The surface this nanobody covers is mostly a stretch of beta strands, bordered by loops and part of a helix, where charged side chains mix with hydrophobic ones. It belongs to a WYL domain-containing protein from Bacteroidales, and the sequence here may represent just one domain.

Target: MPLRRIVIKCTGEQPQYLRALPLHYSQEETEQHDGWSLFGYYLAPTNEFYRKILAPREFMEIVSPEEVRQEYAAILEKMLGQHR

Starting nanobody: QVQLQESGGGLVQAGGSLKLSCTASGLPLNDIAAGWFRQIARKKREFVASIVGARGLINYLDSVKGRFIISRDDAKNTLYLQMNSLKPEDTAVYYCAAVDPYKPPGGPGGYYYWGQGTQVTVSS

Co-folded model of the target and the binder:
């Protein structure tokens, strides 16, 4: 799986946590806004990466690329189905 | 080879409007982060607006919200900035910028590619 430039929207207290303890050495806060930030990553979007995005729940959202966003969405859809 | 080319700058009176364009070659804009920055003389480049990803997440600098509108035409691979209700303090060189989807973050704000800039001058 190739390395991809991945953009994630972070809300709530999550930007503060990421500043203190980055998820990956490629992490860069690319935009700071009131109450939320965009973080960029350069990594292969494996299940290990998705596990890290799952832990902060709704406070991290994959914005791009769409292929990675949709792969993660499929994981979430299965989890939702299991809890209904 | 990636190139970003801005156009549409110029001189306009306060209260007027301008529409900036940025055409990208060698880089599809449709599923990446791209946006506009501006530089007032002798100051750091300032974020103005961005549009991110295929779904078009749009963000603005607070001082331009409601006056500026960013958009993207995927068929023309072109990024736009409609600037309305222009004020003298909007006078700056405006740059478009984009990430590279297959390279590590680089450049100011994590943007790899930058245009040459287009001057916007707002007179009172």
């Amino acid at each position: 799986m190739p390395l991809r430039r991945i953009v994630i929207k972070c809300t709530g207290e999550q930007p503060q946590y990421l500043r203190a303890l980055p998820l990956h050495y490629s992490q860069e806060e690319t935009e700071q806004h009131d109450g939320w930030s965009l973080f960029g990553y350069y990594l292969a979007p494996t299940n290990e990466f998705y596990r890290k995005i799952l832990a902060p729940r709704e406070f991290m959202e994959i914005v791009s690329p769409e292929e990675v966003r949709q792969e993660y969405a499929a994981i979430l859809e299965k989890m939702l189905g299991q809890h209904r | 080879q990636v190139q970003l080319q801005e156009s549409g700058g110029g001189l306009v009176q306060a209260g007027g409007s301008l529409k900036l364009s940025c055409t990208a070659s060698g880089l599809p804009l449709n599923d990446i982060a791209a946006g506009w920055f501006r530089q007032i003389a002798r100051k750091k480049r300032e974020f103005v607006a961005s549009i991110v990803g295929a779904r078009g997440l749009i963000n603005y600098l607070d001082s331009v919200k409601g006056r500026f509108i960013i958009s993207r035409d995927d068929a023309k691979n072109t990024l736009y900035l409609q600037m309305n209700s222009l004020k003298p303090e909007d006078t700056a060189v405006y740059y478009c910028a984009a990430v590279d989807p297959y390279k590590p973050p680089g450049g100011p704000g994590g943007y790899y590619y930058w245009g040459q800039g287009t001057q916007v001058t707002v007179s009172s």

Every structure and binding outcome here comes from computation, not from experiment. Residues are numbered sequentially along each chain, without an antibody numbering scheme. A script picks the edits, always in the binder, and each design is built on and compared with the incumbent, the best design so far.

## Design 1: positions 55 and 111

The edits are arginine 55 to asparagine in CDR2 and tyrosine 111 to asparagine in CDR3. Arg55 forms a salt bridge with the target's Glu66 and lies against its Arg69, while Tyr111 hydrogen-bonds to its Glu31.

The pair seems to hurt predicted binding badly and is dropped. No reliable pose emerges. Losing the salt bridge is a plausible cause, but the edits cannot be separated.

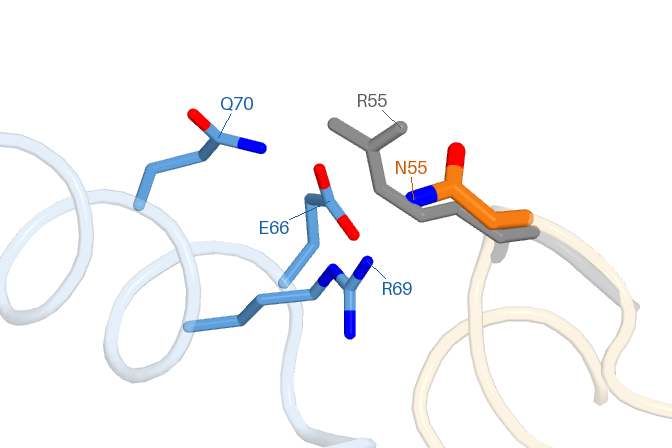
Arginine 55 to asparagine near Glu66, Arg69 and Gln70, with the old side chain gray, the new one orange and target residues blue. Here and below, any dashes link polar atoms that lie close in one sampled model; the text follows the consensus of the predictions, so the two can differ.

## Design 2: positions 99 and 104

In CDR3, the edits are valine 99 to glutamate and proline 104 to tryptophan. Val99 rests against the target's Arg5, and Pro104 against its Tyr42.

Against the incumbent, this variant is predicted to bind tighter, so both edits stay. Glu99 keeps the Arg5 contact and adds a salt bridge, while Trp104 reaches beyond Tyr42 to the target's Tyr25 and Ser26. Either charge pairing or broader coverage could explain the gain.

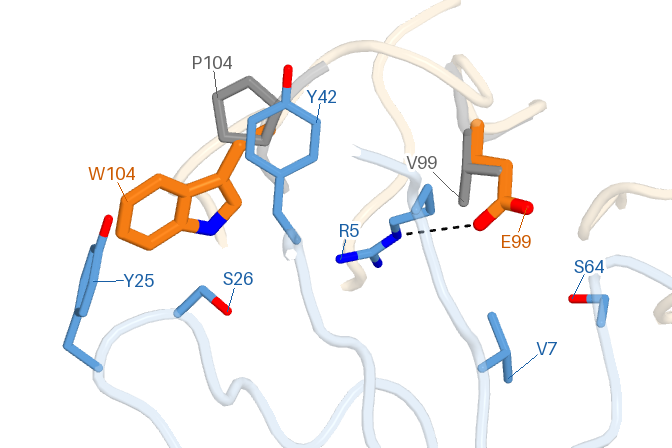
Valine 99 to glutamate and proline 104 to tryptophan, with the target's Arg5, Tyr25, Ser26 and Tyr42.

## Design 3: position 101

Next comes proline 101 to asparagine. This CDR3 proline shares a backbone-to-backbone hydrogen bond with the target's Arg5.

The edit impairs modelled binding and is set aside. Asn101 makes the same bond, so the contacts do not explain the loss. Proline's ring restricts the backbone and may help hold the loop in shape.

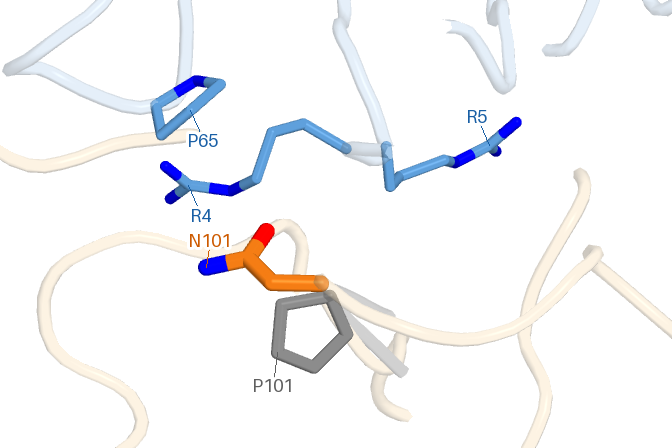
Proline 101 to asparagine beside the target's Arg4, Arg5 and Pro65.

## Design 4: position 111

This design changes tyrosine 111 to methionine. In the incumbent, Tyr111 only grazes the target's Glu31.

The edit makes the binder stickier in the prediction and is carried forward. Met111 has no lasting contact with the target, so the interface offers no direct explanation. The tyrosine appears dispensable, and methionine may simply suit the loop better.

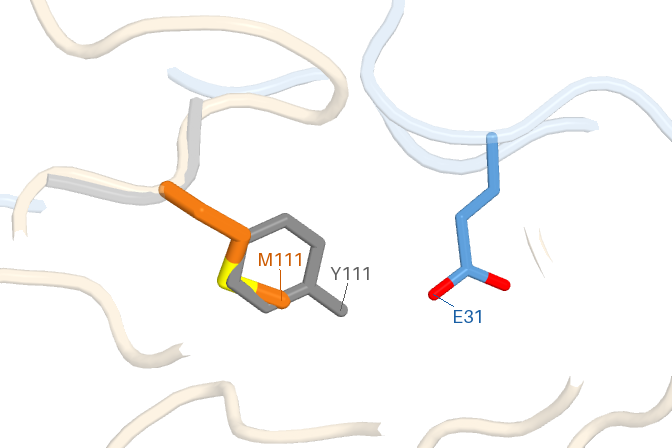
Tyrosine 111 to methionine near the target's Glu31.

## Design 5: position 52

The edit is valine 52 to tryptophan, in CDR2. Val52 nestles against the target's Val7 and Val63.

Predicted binding seems to suffer heavily, and valine stays. The variant finds no convincing placement on the target. Small hydrophobic side chains already meet here, and an indole ring probably needs more room than they leave.

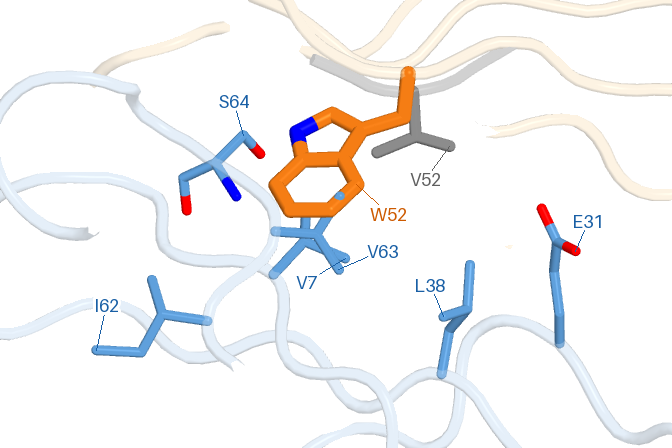
Valine 52 to tryptophan, overlaid on the incumbent's pose near the target's Val7, Leu38 and Val63.

## Design 6: position 53

One residue along, the edit is glycine 53 to tyrosine. Gly53 just brushes the target's Val63 and Ser64.

The variant is expected to bind far more weakly than the incumbent and is discarded. Its pose is uncertain. Light contact need not mean spare room: a side chain here may collide with the target or disturb a turn that relies on glycine.

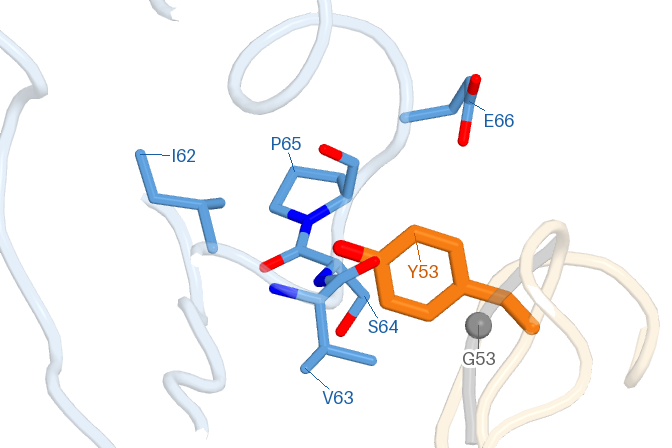
Glycine 53 to tyrosine, overlaid on the incumbent's pose by the target's Val63, Ser64 and Pro65.

## Design 7: positions 50 and 57

The CDR2 edits here are serine 50 to glycine and leucine 57 to phenylalanine. Ser50 hydrogen-bonds to the target's Glu31, and Leu57 leans on its Val63.

Together they severely impair computed binding, and neither is kept. No dependable complex results. The missing hydroxyl, the bulkier ring or both could be responsible.

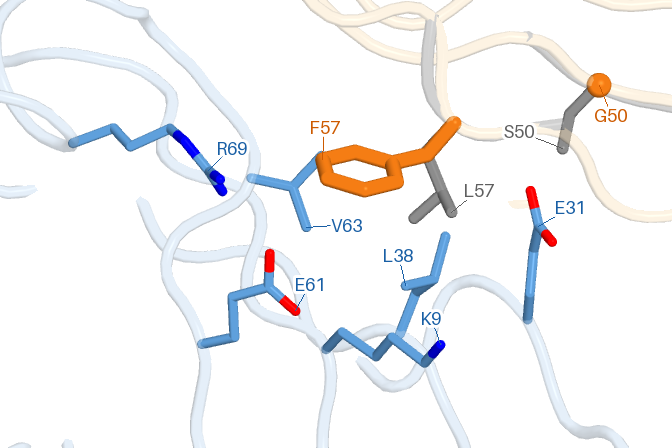
Serine 50 to glycine and leucine 57 to phenylalanine, overlaid on the incumbent's pose near the target's Lys9, Glu31 and Val63.

## Design 8: position 59

This edit is asparagine 59 to glycine, also in CDR2. Asn59 hydrogen-bonds to the target's Glu31 and sits against its His33 and Trp36.

The binder becomes much stickier in the prediction, making this the new incumbent. Gly59 only skims those residues, but the binder's Leu57 gains contact with the target's Lys9 and Trp36. Removing the side chain likely lets the loop settle closer, outweighing the lost hydrogen bond.

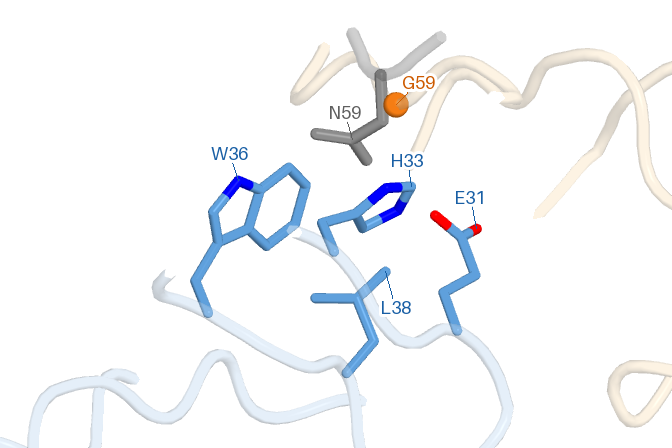
Asparagine 59 to glycine with the target's Glu31, His33, Trp36 and Leu38.

## Design 9: positions 55 and 107

The edits are arginine 55 to serine and glycine 107 to threonine. Arg55 still pairs with the target's Glu66, while Gly107 in CDR3 lies at the fringe of its Glu28.

The combination seems to do great harm to predicted binding and is dropped. The pose is unresolved. As in design 1, the salt bridge is removed, which suggests it matters, but again a second edit clouds the blame.

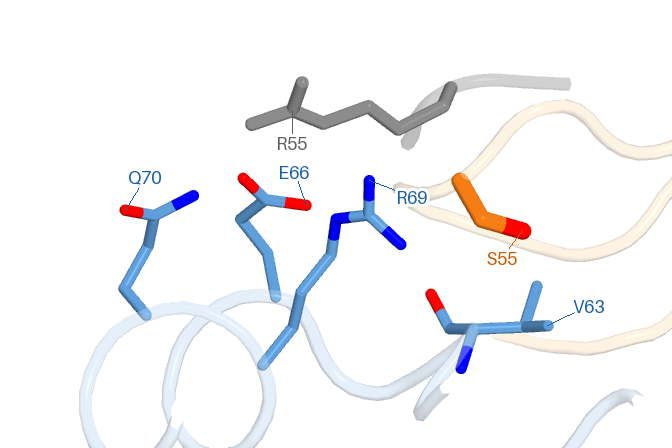
Arginine 55 to serine, overlaid on the incumbent's pose near the target's Glu66, Arg69 and Gln70.

## Design 10: position 31

In CDR1, the edit is aspartate 31 to phenylalanine. The binder's Asp31 lies against the target's Pro65 and Glu66, hydrogen-bonding to the Glu66 backbone despite their like charges.

Modelled binding is far weaker than the incumbent's, so aspartate remains. No trustworthy pose appears. Phenylalanine removes the repulsion but cannot make the side-chain hydrogen bond, which may matter more.

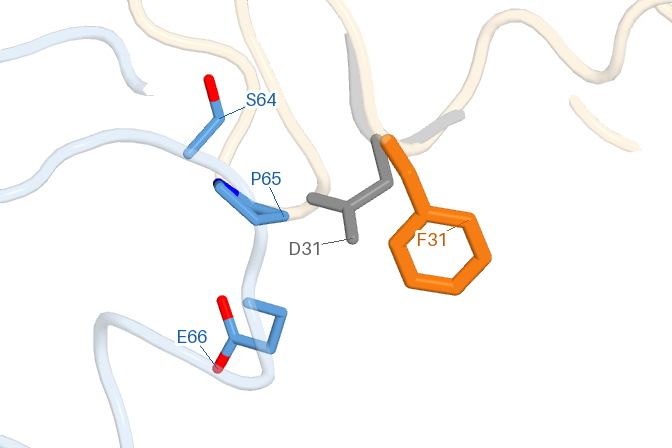
Aspartate 31 to phenylalanine, overlaid on the incumbent's pose by the target's Ser64, Pro65 and Glu66.

## Design 11: position 99

This design changes glutamate 99 to arginine. Glu99 rests against the target's Arg5 and forms a salt bridge with it.

The edit sharply impairs predicted binding and is not kept. Arg99 puts a positive charge beside Arg5, and a new contact between the binder's Leu57 and the target's Leu38 does not compensate. Trading attraction for repulsion is the likely cause.

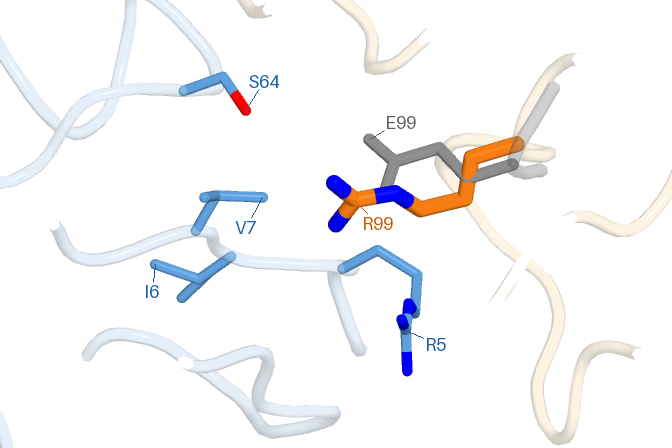
Glutamate 99 to arginine near the target's Arg5, Val7 and Ser64.

## Design 12: position 104

Here the edit is tryptophan 104 to proline, restoring the starting residue. Trp104 covers the target's Tyr25, Ser26 and Tyr42.

The binder is computed to be about as sticky as before, and the incumbent keeps its tryptophan. Pro104 touches only Tyr42, so the wider coverage apparently adds little. That points to Glu99 as the main contributor in design 2, although the background has since changed.

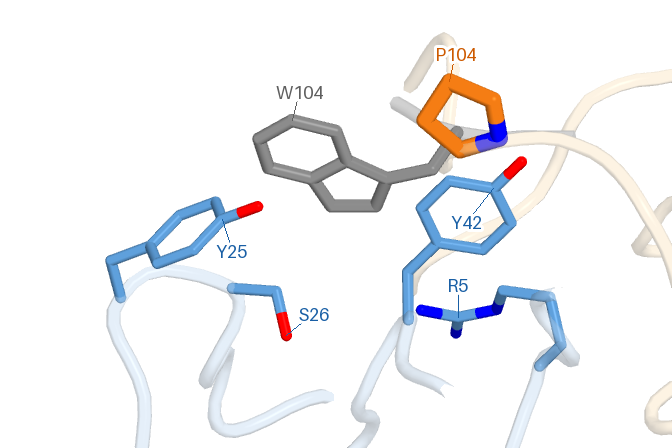
Tryptophan 104 to proline with the target's Tyr25, Ser26 and Tyr42.

## Design 13: positions 53 and 59

The edits are glycine 53 to arginine and glycine 59 to leucine. Gly53 brushes the target's Val63 and Ser64, and Gly59 skims its Glu31, His33 and Trp36.

The pair seems very damaging to predicted binding and is discarded. The variant has no clear docking position. Both edits add bulk where CDR2 approaches the target, and either could crowd the interface.

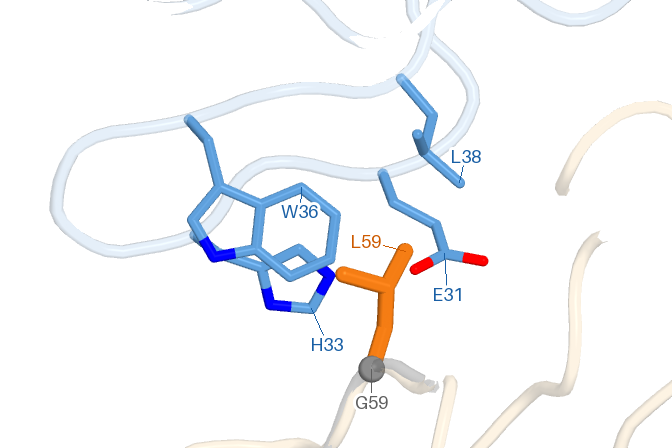
Glycine 59 to leucine, overlaid on the incumbent's pose near the target's Glu31, His33 and Trp36.

## Design 14: positions 103 and 110

In CDR3, the edits are lysine 103 to tryptophan and glycine 110 to histidine. Lys103 grazes the target's Tyr42, and the Gly110 backbone hydrogen-bonds to its Glu28.

This variant is predicted to bind much more weakly, leaving the incumbent in place. Trp103 still only grazes Tyr42, while His110 meets the target's Thr30 and loses the Glu28 bond. That loss may be the cause, though neither edit is tested alone.

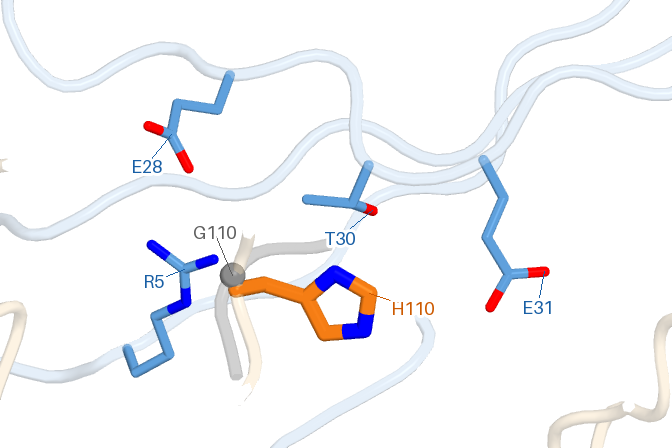
Glycine 110 to histidine with the target's Arg5, Glu28 and Thr30.

## Design 15: position 59

Now glycine 59 to leucine is tried by itself. Gly59 makes only faint contact with the target's Glu31, His33 and Trp36.

The edit greatly impairs modelled binding and is dropped. No credible pose forms, so leucine alone could account for design 13. With glycine ahead of both asparagine and leucine, space seems to matter more here than side-chain chemistry.

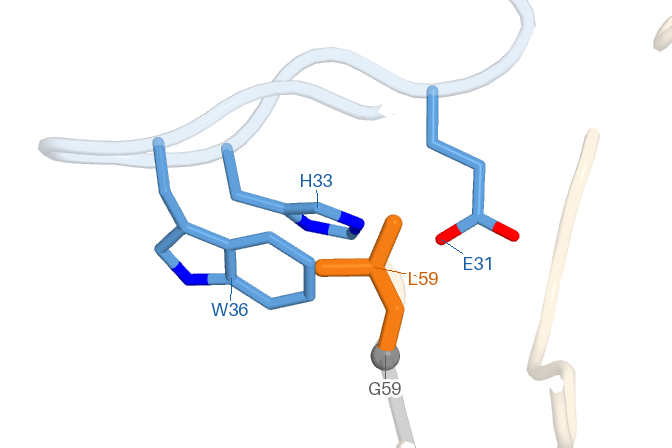
The lone glycine 59 to leucine edit, overlaid on the incumbent's pose by the target's Glu31, His33 and Trp36.

## Design 16: position 101

The edit is proline 101 to aspartate, at the backbone hydrogen bond with the target's Arg5.

The binder turns far less sticky in the prediction, and proline stays. The complex cannot be placed with confidence, even though an acid might seem suited to the target's Arg4 and Arg5. Since asparagine also loses ground, proline's rigidity is probably what helps.

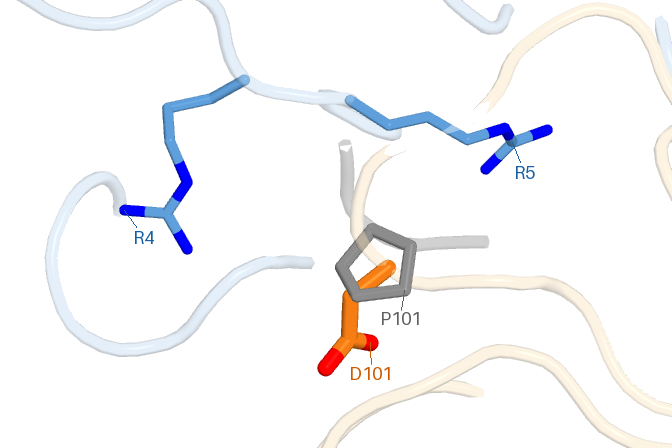
Proline 101 to aspartate beside the target's Arg4 and Arg5.

## Design 17: positions 31 and 57

The edits are aspartate 31 to glycine and leucine 57 to valine. Asp31 hydrogen-bonds to the target's Glu66 backbone, and Leu57 spans its Lys9, Trp36 and Val63.

These edits seem to cost a great deal of predicted binding, and neither is kept. The pose is doubtful. Glycine gives up the hydrogen bond and valine shortens the hydrophobic reach, so either may be at fault.

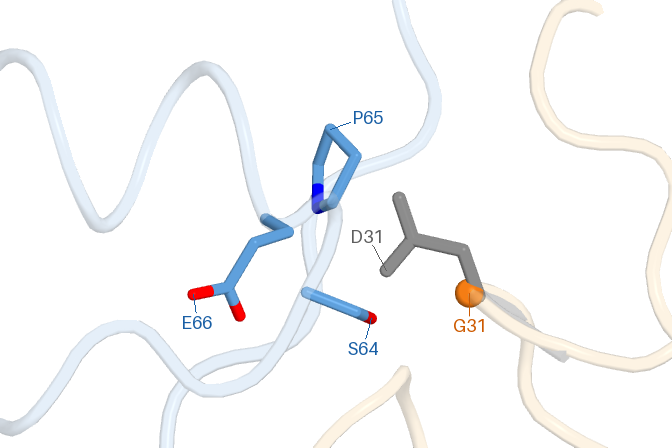
Aspartate 31 to glycine, overlaid on the incumbent's pose near the target's Ser64, Pro65 and Glu66.

## Design 18: position 50

This design changes serine 50 to leucine. Ser50 hydrogen-bonds to the target's Glu31.

Compared with the incumbent, the variant is expected to bind far more weakly and is set aside. Leu50 presses against Glu31 without bonding to it. Covering a carboxylate with hydrocarbon while removing its polar partner is probably costly.

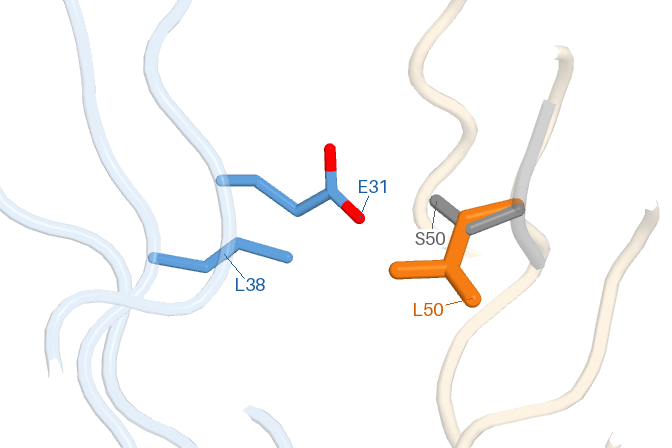
Serine 50 to leucine with the target's Glu31 and Leu38.

## The resulting nanobody

The best design overall is design 8, which carries Gly59, Glu99, Trp104 and Met111. It is predicted to bind far better than the start, with a confidently modelled interface.

Final sequence: QVQLQESGGGLVQAGGSLKLSCTASGLPLNDIAAGWFRQIARKKREFVASIVGARGLIGYLDSVKGRFIISRDDAKNTLYLQMNSLKPEDTAVYYCAAEDPYKWPGGPGGMYYWGQGTQVTVSS

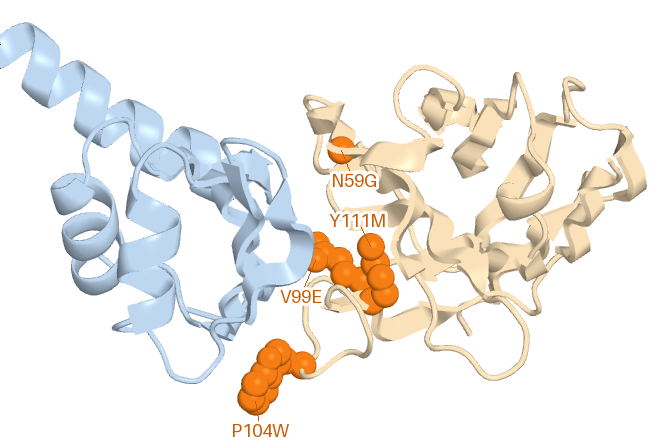
The whole final complex, with the target pale blue, the binder pale orange and side chains that differ from the start as orange spheres.

## What this target wants

Around the target's Arg5, the predictions favor an acid at binder position 99 and proline at 101. The binder's Tyr102 adds contact with the target's Arg4 and Tyr42, and its Gly110 backbone bonds to Glu28. Position 104 accepts proline or tryptophan, and methionine is preferred to tyrosine at 111 for unclear reasons.

In CDR2, they favor a close fit: a small hydroxyl at 50 for the target's Glu31, a compact hydrophobe at 52 for its Val7 and Val63, and glycine at 53 and 59. Leu57 then reaches the target's Lys9 and Trp36. At the helix, the binder's Asp31 and Arg55 hold the target's Glu66, though Arg55, like Leu57, is only tested alongside other edits.

The predictions argue against bulk at 50, 52, 53 or 59, a positive charge at 99, and giving up the proline at 101 or the hydrogen bonds at 31 and 50.